# Mutating a minibinder against a DUF695 protein

The target was a DUF695 domain-containing protein from Actinomycetes, possibly one domain of it: MGYDIHIQTHDGKPADGDENYFRFARTAMPRTLDAMNNFGMLVELPVPSYPELSAYGLTRQDFQPGTQPDQATATRIAEYRAAYLAVKDASETEPKGIPAYKLRYNDGFLVTVAEITAALTTYEAHPHVDIAEMPIGDPTWRHWITFLRRAKEHGGLRTY

The starting design was a 63-residue minibinder: MDRNEVYLYRNGGKRRFFFFDRNDNVLHEFDSDALKNPHMRRVIRRIARRFGDDDDFDEELDE

Computed backbone of the complex, before any changes:
């Protein structure tokens, strides 16, 4: 069990290529989050609330295989999806770093380019305090930082 | 009601895969285009195993 992390394109699709995928073992994510926190790369925010199916007149049965929804139901599904995706894609107007919940929970939240940029700006303000204080010489940490830099040049990333 | 269920929905000839928790929150959604990415296929299969629906998911893919 672990965390699958995938860079997305600017239009929100999974970016092609092996370099746009990263995996943490289950125990590596807490250590990575601790290191990121020590560099000031994270912010602690509450997990957003999800929309409820019942508010859209929907049940799980409307999603079952072989069901052909009528147009009214299909419209309500589209509205529910828009609300749900807005939760997954939520970001502060001026991020100060990456919300920890987006990485801690493998629920497909979008870590935005702006969030990554803020995190890396803070991280790079410590360019000369590598090995002595942090696990910065660790190949996994270096690969993670490289991955974040790549995600910044694409459309961000999601954790699954 | 069981937690972590997989549901499949077809719209416009594309399939969408929804993974629900016990509170009727969608935890994950993917469309069939995501399955064209080899790493995303692996990701989705791991998610399906966590939800206990791996065999049903594979059967729907063969359609």
């Amino acid at each position: 069990m672990g965390y699958d992390i995938h860079i997305q394109t600017h239009d929100g699709k999974p970016a092609d290529g092996d370099e746009n995928y990263f995996r943490f073992a289950r125990t590596a994510m807490p250590r990575t989050l601790d290191a990121m926190n020590n560099f000031g790369m994270l912010v602690e925010l509450p997990v957003p609330s999800y929309p409820e199916l019942s508010a859209y007149g929907l049940t799980r049965q409307d999603f079952q295989p072989g069901t052909q929804p009528d147009q009214a139901t299909a419209t309500r599904i589209a509205e529910y999806r828009a609300a749900y995706l807005a939760v997954k894609d939520a970001s502060e107007t001026e991020p100060k770093g990456i919300p920890a919940y987006k990485l801690r929970y493998n629920d497909g939240f979008l870590v935005t380019v702006a969030e990554i940029t803020a995190a890396l700006t803070t991280y790079e303000a410590h360019p000369h305090v590598d090995i002595a204080e942090m696990p910065i010489g660790d190949p996994t940490w270096r690969h993670w930082i490289t991955f974040l830099r790549r995600a910044k040049e694409h459309g961000g990333l999601r954790t699954y | 009601m069981d937690r972590n269920e997989v549901y499949l929905y077809r719209n416009g000839g594309k399939r969408r895969f929804f993974f629900f928790d016990r509170n009727d929150n969608v935890l994950h959604e993917f469309d069939s285009d995501a399955l064209k990415n080899p790493h995303m296929r692996r990701v989705i299969r791991r998610i399906a195993r966590r939800f206990g629906d791996d065999d049903d998911f594979d059967e729907e893919l063969d359609e």

The site had two parts. The binder's strands lay against a helical region of the target that included Arg60, Phe63, Arg81 and Tyr84, while its second helix met target strand residues Asp4, His6, Tyr21 and Tyr160. All structures and outcomes here were computed, so experiments might tell a different story.

Each candidate was made from the best design so far, called the parent, and compared with it. Mutations always refer to the binder, and target residues are labelled as such.

1. The Glu29Ile candidate, modelled with the target, was seemingly a far weaker binder. In the parent, Glu29 on the third strand rested against target Arg81 and Tyr84, forming a salt bridge with the arginine and a backbone hydrogen bond with the tyrosine. Isoleucine cannot pair with a charge, which may have mattered in this background, but the candidate could not be placed reliably enough to tell. The mutation was dropped.

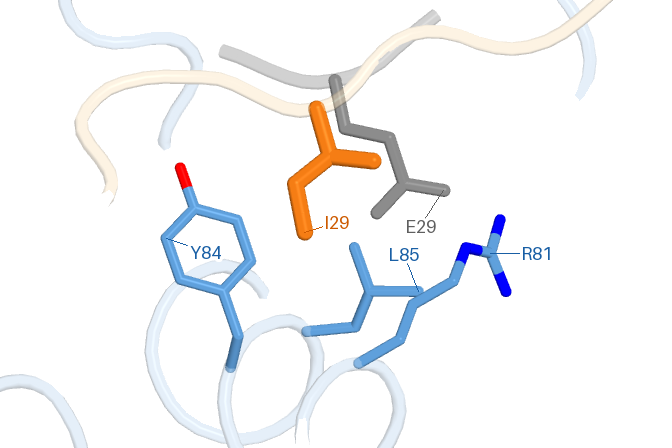
Glu29Ile, with the old side chain in gray, the new one in orange, and target Arg81, Tyr84 and Leu85 in blue. In every panel, a dashed line is a polar contact in that particular model; only those that persist from model to model count as bonds in the text.

2. With Arg46Lys, predicted engagement of the target waned. Arg46, on the second helix, had formed a salt bridge with target Asp4 and a hydrogen bond with target Tyr21, despite lying near the positive target Arg23. Lysine kept the salt bridge but turned toward target Met1 and the backbone of target Gly2 and Tyr160, while binder Ile47 lost its contact with that tyrosine. Arginine's broader charged group may have suited this spot better, and it stayed.

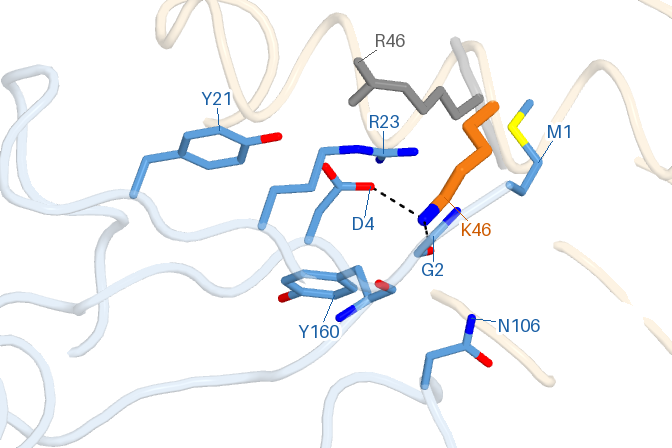
Arg46Lys among target residues including Gly2, Asp4, Tyr21, Arg23 and Tyr160.

3. Per the model, Phe18Tyr probably left recognition of the target intact. On the second strand, Phe18 had touched target Phe63 and Arg81. Tyrosine kept only the Phe63 contact, and its added hydroxyl found no hydrogen-bond partner on the target. The parent was retained.

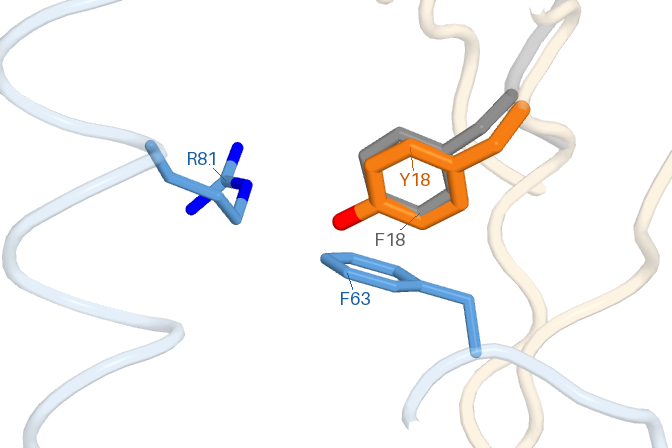
Phe18Tyr beside target Phe63 and Arg81.

4. If tested, Tyr7Phe + Arg16Ile + Leu27Val was expected to come out ahead of the parent. On the first strand, Phe7 kept the tyrosine's contacts with target Arg60, Phe63 and Gln64 and added target Pro65. On the second, Ile16 still lay against target Arg81, but without the old arginine's like charge. On the third, position 27 moved its backbone hydrogen bond from target Lys88 to target Tyr84. Relief of charge repulsion was a plausible contributor, though no mutation was tried alone. This candidate became the parent.

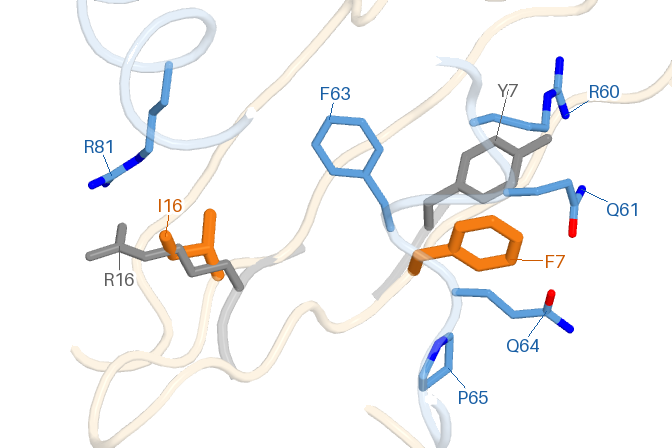
Tyr7Phe and Arg16Ile with target residues including Arg60, Phe63, Gln64, Pro65 and Arg81.

5. Modelled in the complex, Asp2Ser + Asn11Tyr + Glu29Ile appeared to be a stronger binder. Loop position 2 had no lasting contact before or after. On the first strand, Asn11 gave up a hydrogen bond to target Gln68, and the new ring settled on target Ala74 and Ala78, small nonpolar residues that leave room for it. Ile29 lost the salt bridge but still lay against target Arg81 and Tyr84. The mutation that had fared so badly in candidate 1 was thus tolerated here, perhaps because the acid mattered less once binder Arg16 no longer crowded target Arg81 with positive charge. All three mutations were carried forward, their separate effects unknown.

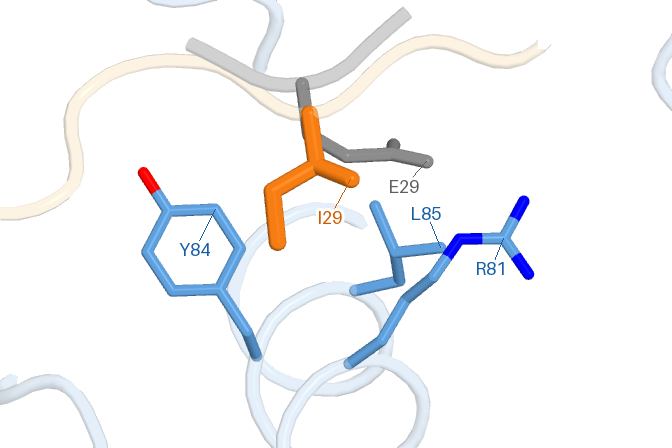
Glu29Ile alongside target Arg81, Tyr84 and Leu85.

6. With Arg10Lys, computed engagement persisted essentially unchanged. This first-strand position hydrogen-bonded to target Gln68 through its backbone, which lysine could offer just as arginine had. The parent kept Arg10.

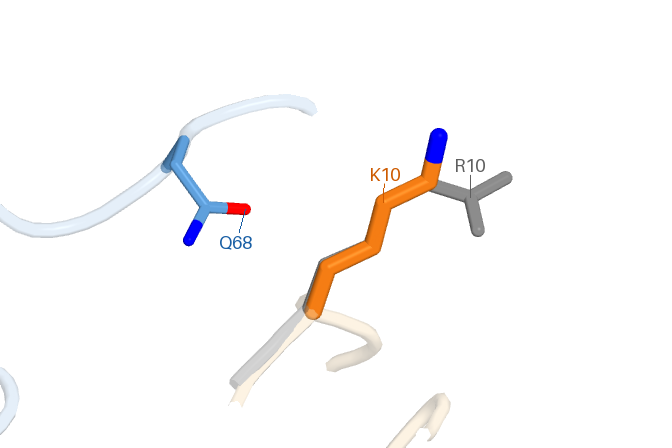
Arg10Lys near target Gln68.

7. Phe18Tyr, tried on the newer parent, probably enhanced recognition according to the model. Here Phe18 had nestled against target Phe63, Ile77 and Tyr80. Tyrosine retained only Phe63 among these, but gained a hydrogen bond to target Arg81 that had been absent in candidate 3. The intervening mutations at binder positions 16 and 29, both touching that arginine, may have made it available to the hydroxyl. Tyr18 joined the parent.

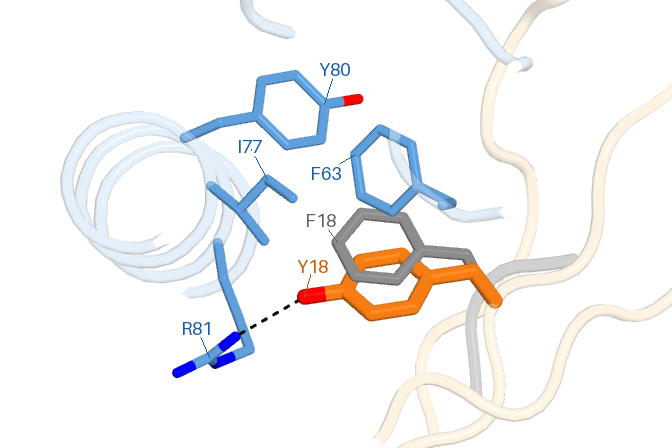
Phe18Tyr with target Phe63, Ile77, Tyr80 and Arg81.

8. Lys14Glu + His28Glu + Arg46Lys was predicted to finish far behind the parent. On the second strand, position 14 lost its faint contact with target Arg81. On the third, His28 had only grazed target Tyr84 and Asn106, whereas glutamate made a backbone hydrogen bond to that tyrosine and a salt bridge with target Lys88. Lys46 again kept its pairing with target Asp4 and reached the target backbone. Elsewhere, binder Arg3 and Asp21 lost their backbone hydrogen bonds to target Arg60. Those losses may have outweighed the gains, but this candidate alone could not assign blame. It was discarded.

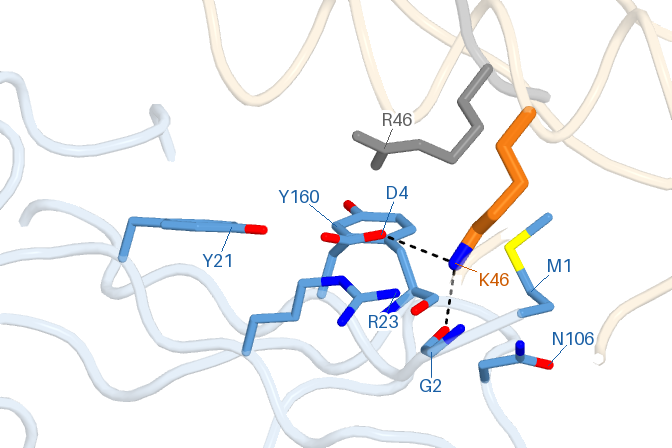
Arg46Lys with target residues including Met1, Gly2, Asp4, Arg23 and Tyr160.

9. The modelled Arg3Glu + Arg50Lys + Asp62Arg candidate looked like a much weaker binder. Loop position 3 kept its backbone hydrogen bond to target Arg60, position 50 on the second helix still just brushed target Met1, and position 62 on the third helix had no stable contact either way. Binder Tyr11 slipped off target Pro69, and binder Val26 off target Leu53, but the contacts did not readily explain so large a drop. None of the mutations was kept.

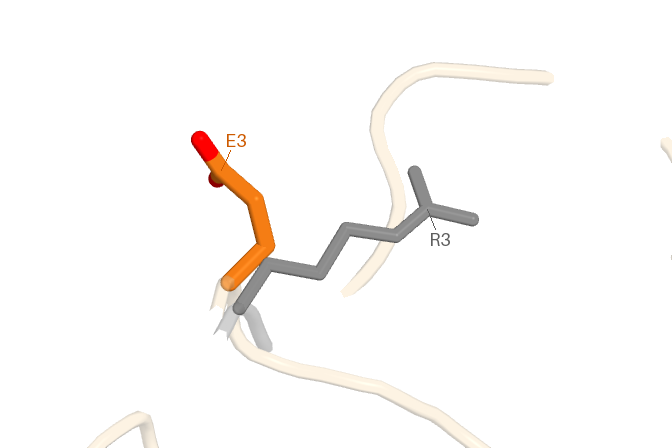
Arg3Glu, with no target residue near enough to be drawn.

10. With His28Glu alone, predicted engagement fell sharply. Glutamate again replaced the histidine's glancing contacts with a salt bridge to target Lys88 and a backbone hydrogen bond to target Tyr84. Meanwhile, binder Tyr11 lost target Pro69 and Ala74, and binder Arg3 lost its bond to target Arg60. An attractive local pairing apparently came at the expense of the wider fit, which could also account for much of candidate 8's decline. His28 stayed.

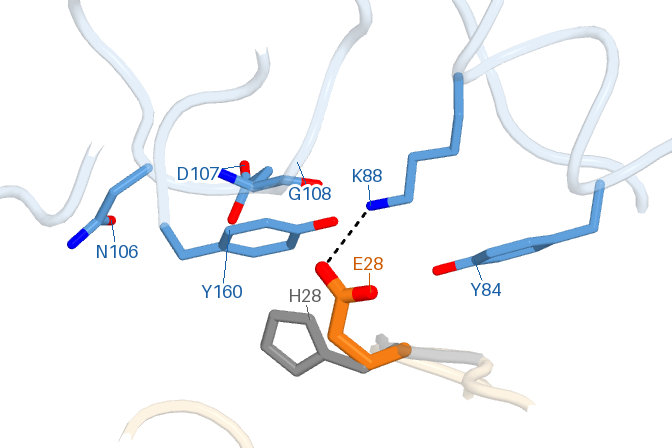
His28Glu among target residues including Tyr84, Lys88 and Asn106.

11. Per the model, Arg3Asp + Met40Val + Arg50Trp probably impaired recognition severely. Asp3 lost the backbone bond to target Arg60, and Trp50 lost even the light touch on target Met1. On the second helix, Met40 had spanned target His6, Pro14 and Tyr160, but the shorter valine no longer reached the tyrosine. Valine is also less suited to helices, although its share of the damage could not be separated from the others. The parent stood.

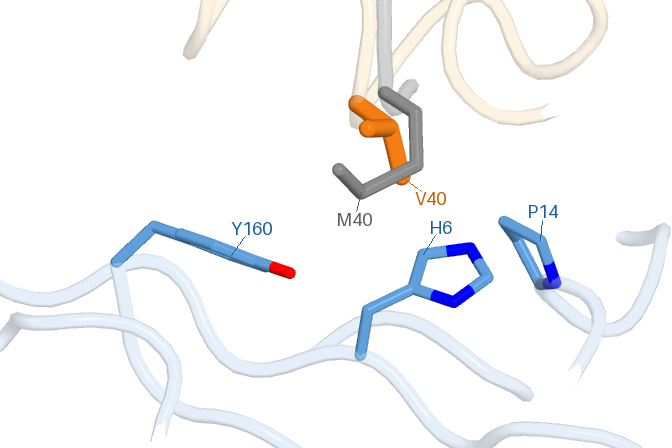
Met40Val beside target His6, Pro14 and Tyr160.

12. Lys14Glu by itself was expected to come out level with the parent. Lysine had scarcely reached target Arg81, and glutamate now formed a salt bridge with it. Charge pairs often gain little because both partners must give up favorable contact with water, which may have applied here. The result made this mutation an unlikely main cause of candidate 8's decline, but it was not adopted.

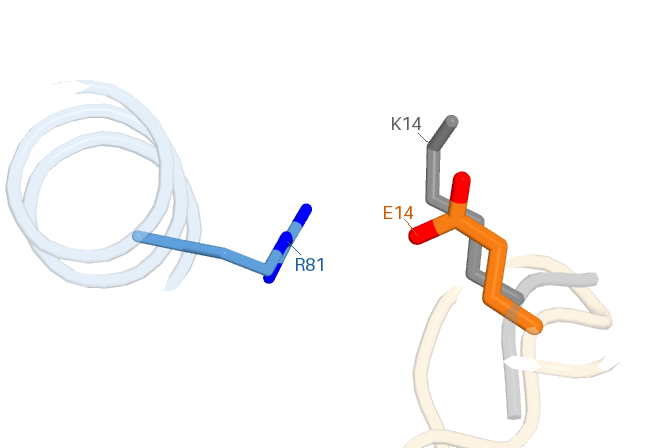
Lys14Glu near target Arg81.

13. In the modelled complex, Arg10Tyr + Met40Gln + Val43Lys seemed a far weaker binder. Position 10 lost a marginal contact with target Gln68. Gln40 hydrogen-bonded to target Tyr160 but let go of target Pro14. Val43, on the second helix, had sat against target Asp4 and Tyr160; lysine formed a salt bridge with the aspartate and bonded to the backbone of target Gly2 and Tyr160. Binder Phe30 also lost its contact with that tyrosine. Polar groups may have disrupted a patch better served by nonpolar packing, though the mutations were not tested separately. All were rejected.

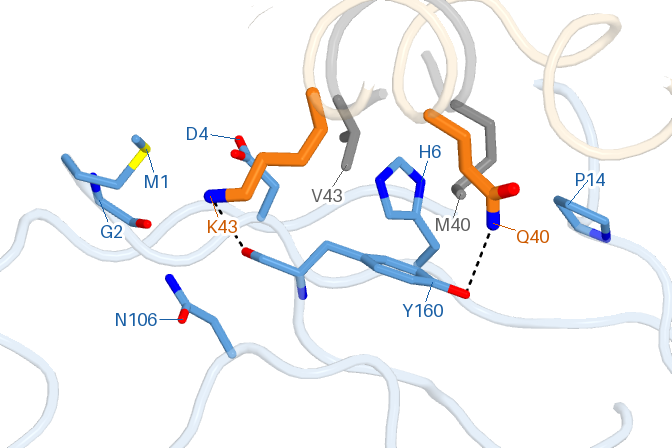
Val43Lys and Met40Gln with target residues including Gly2, Asp4, His6, Pro14 and Tyr160.

14. With Phe7Tyr + Asp21Gln + Phe30Ser, computed engagement dropped steeply. In the parent, Phe7 lay along target Arg60, Phe63, Gln64 and Pro65, loop residue Asp21 made a backbone hydrogen bond to target Arg60, and third-strand Phe30 leaned on target Tyr160. No trustworthy arrangement emerged for the candidate, so its new contacts were unknown. Replacing a large ring with serine was one possible cause among several. The parent was kept.

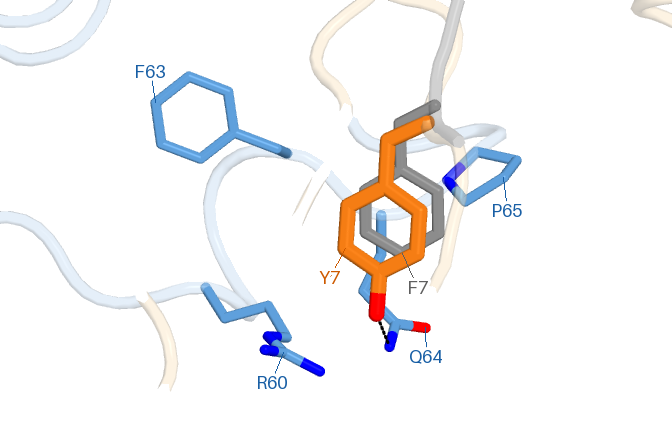
Phe7Tyr with target Arg60, Phe63, Gln64 and Pro65.

15. The model indicated that Asp24Glu probably harmed recognition greatly. Loop residue Asp24 had formed a salt bridge with target Arg60, whereas glutamate merely rested against it, and binder Asp21 lost its backbone bond to the same arginine. Since the charge was unchanged, the extra methylene likely spoiled the loop's geometry. Asp24 remained.

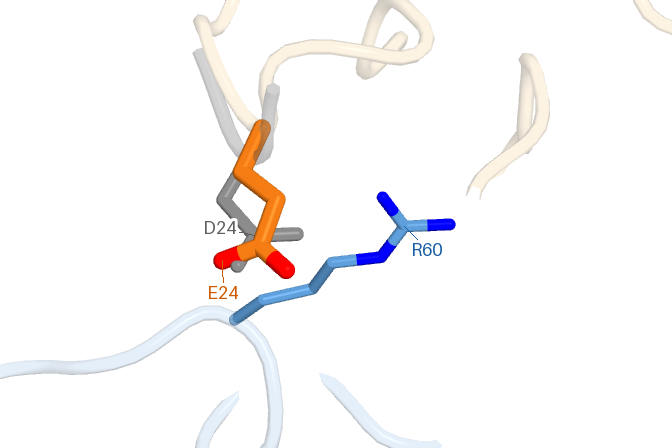
Asp24Glu beside target Arg60.

16. If tested, Lys36Arg was expected to finish about even with the parent. Neither side chain at this first-helix position made sustained contact with the target, and the charge was preserved. The mutation was not taken up.

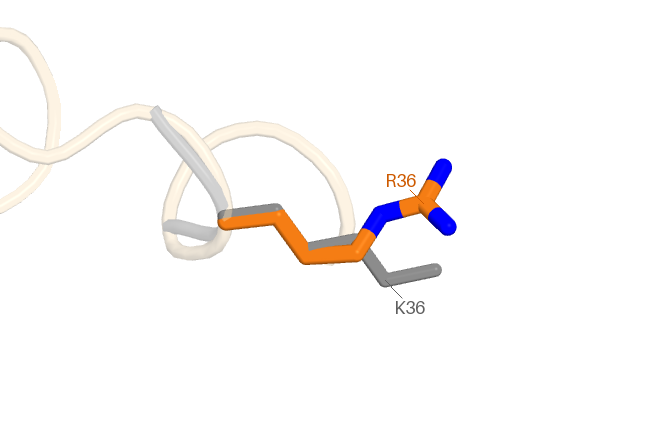
Lys36Arg, with no target residue close enough to appear.

The best design overall was candidate 7, carrying Asp2Ser + Tyr7Phe + Asn11Tyr + Arg16Ile + Phe18Tyr + Leu27Val + Glu29Ile. It was predicted to be far better than the start, with a confidently modelled interface.

Its sequence was: MSRNEVFLYRYGGKRIFYFFDRNDNVVHIFDSDALKNPHMRRVIRRIARRFGDDDDFDEELDE

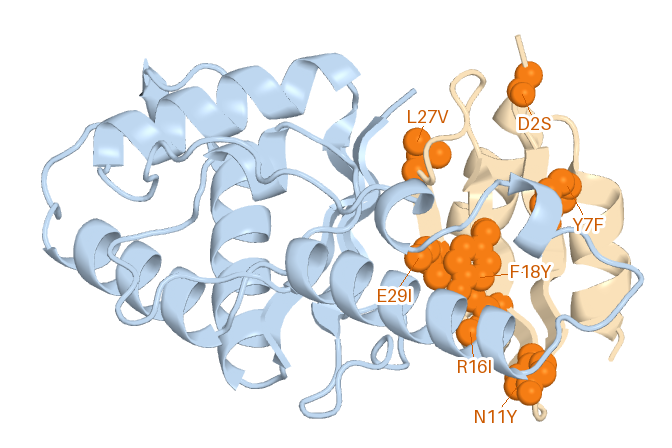
The whole final complex, with the target in pale blue, the binder in pale orange and side chains that differ from the start as orange spheres.

Against the target's helical region, the predictions favored a largely aromatic and nonpolar strand surface. Binder Phe7, Tyr18 and Phe20 gathered around target Phe63, binder Tyr9 and Tyr11 covered target Pro69, and binder Val26 and Val27 offered backbone hydrogen bonds to target Tyr84. Around target Arg81, the preferred combination was isoleucine at binder positions 16 and 29 with a hydrogen-bonding tyrosine at 18. Target Arg60 was best served by acids at binder positions 5 and 24, specifically the short aspartate at 24.

Against the target's strands, the predictions favored keeping nonpolar binder Phe30, Met40 and Val43 around target Tyr160, with arginine at binder position 46 facing target Asp4. Binder Asn37 and His39 supplied hydrogen bonds to target His6 and Asp18, respectively.

The predictions disfavored glutamate at binder position 24 or 28, lysine at 46, and combinations that put smaller or more polar side chains around target Tyr160. They also argued for judging each mutation in its setting: a new salt bridge did not ensure a gain, and the mutations at binder positions 18 and 29 fared differently once their neighbors had changed.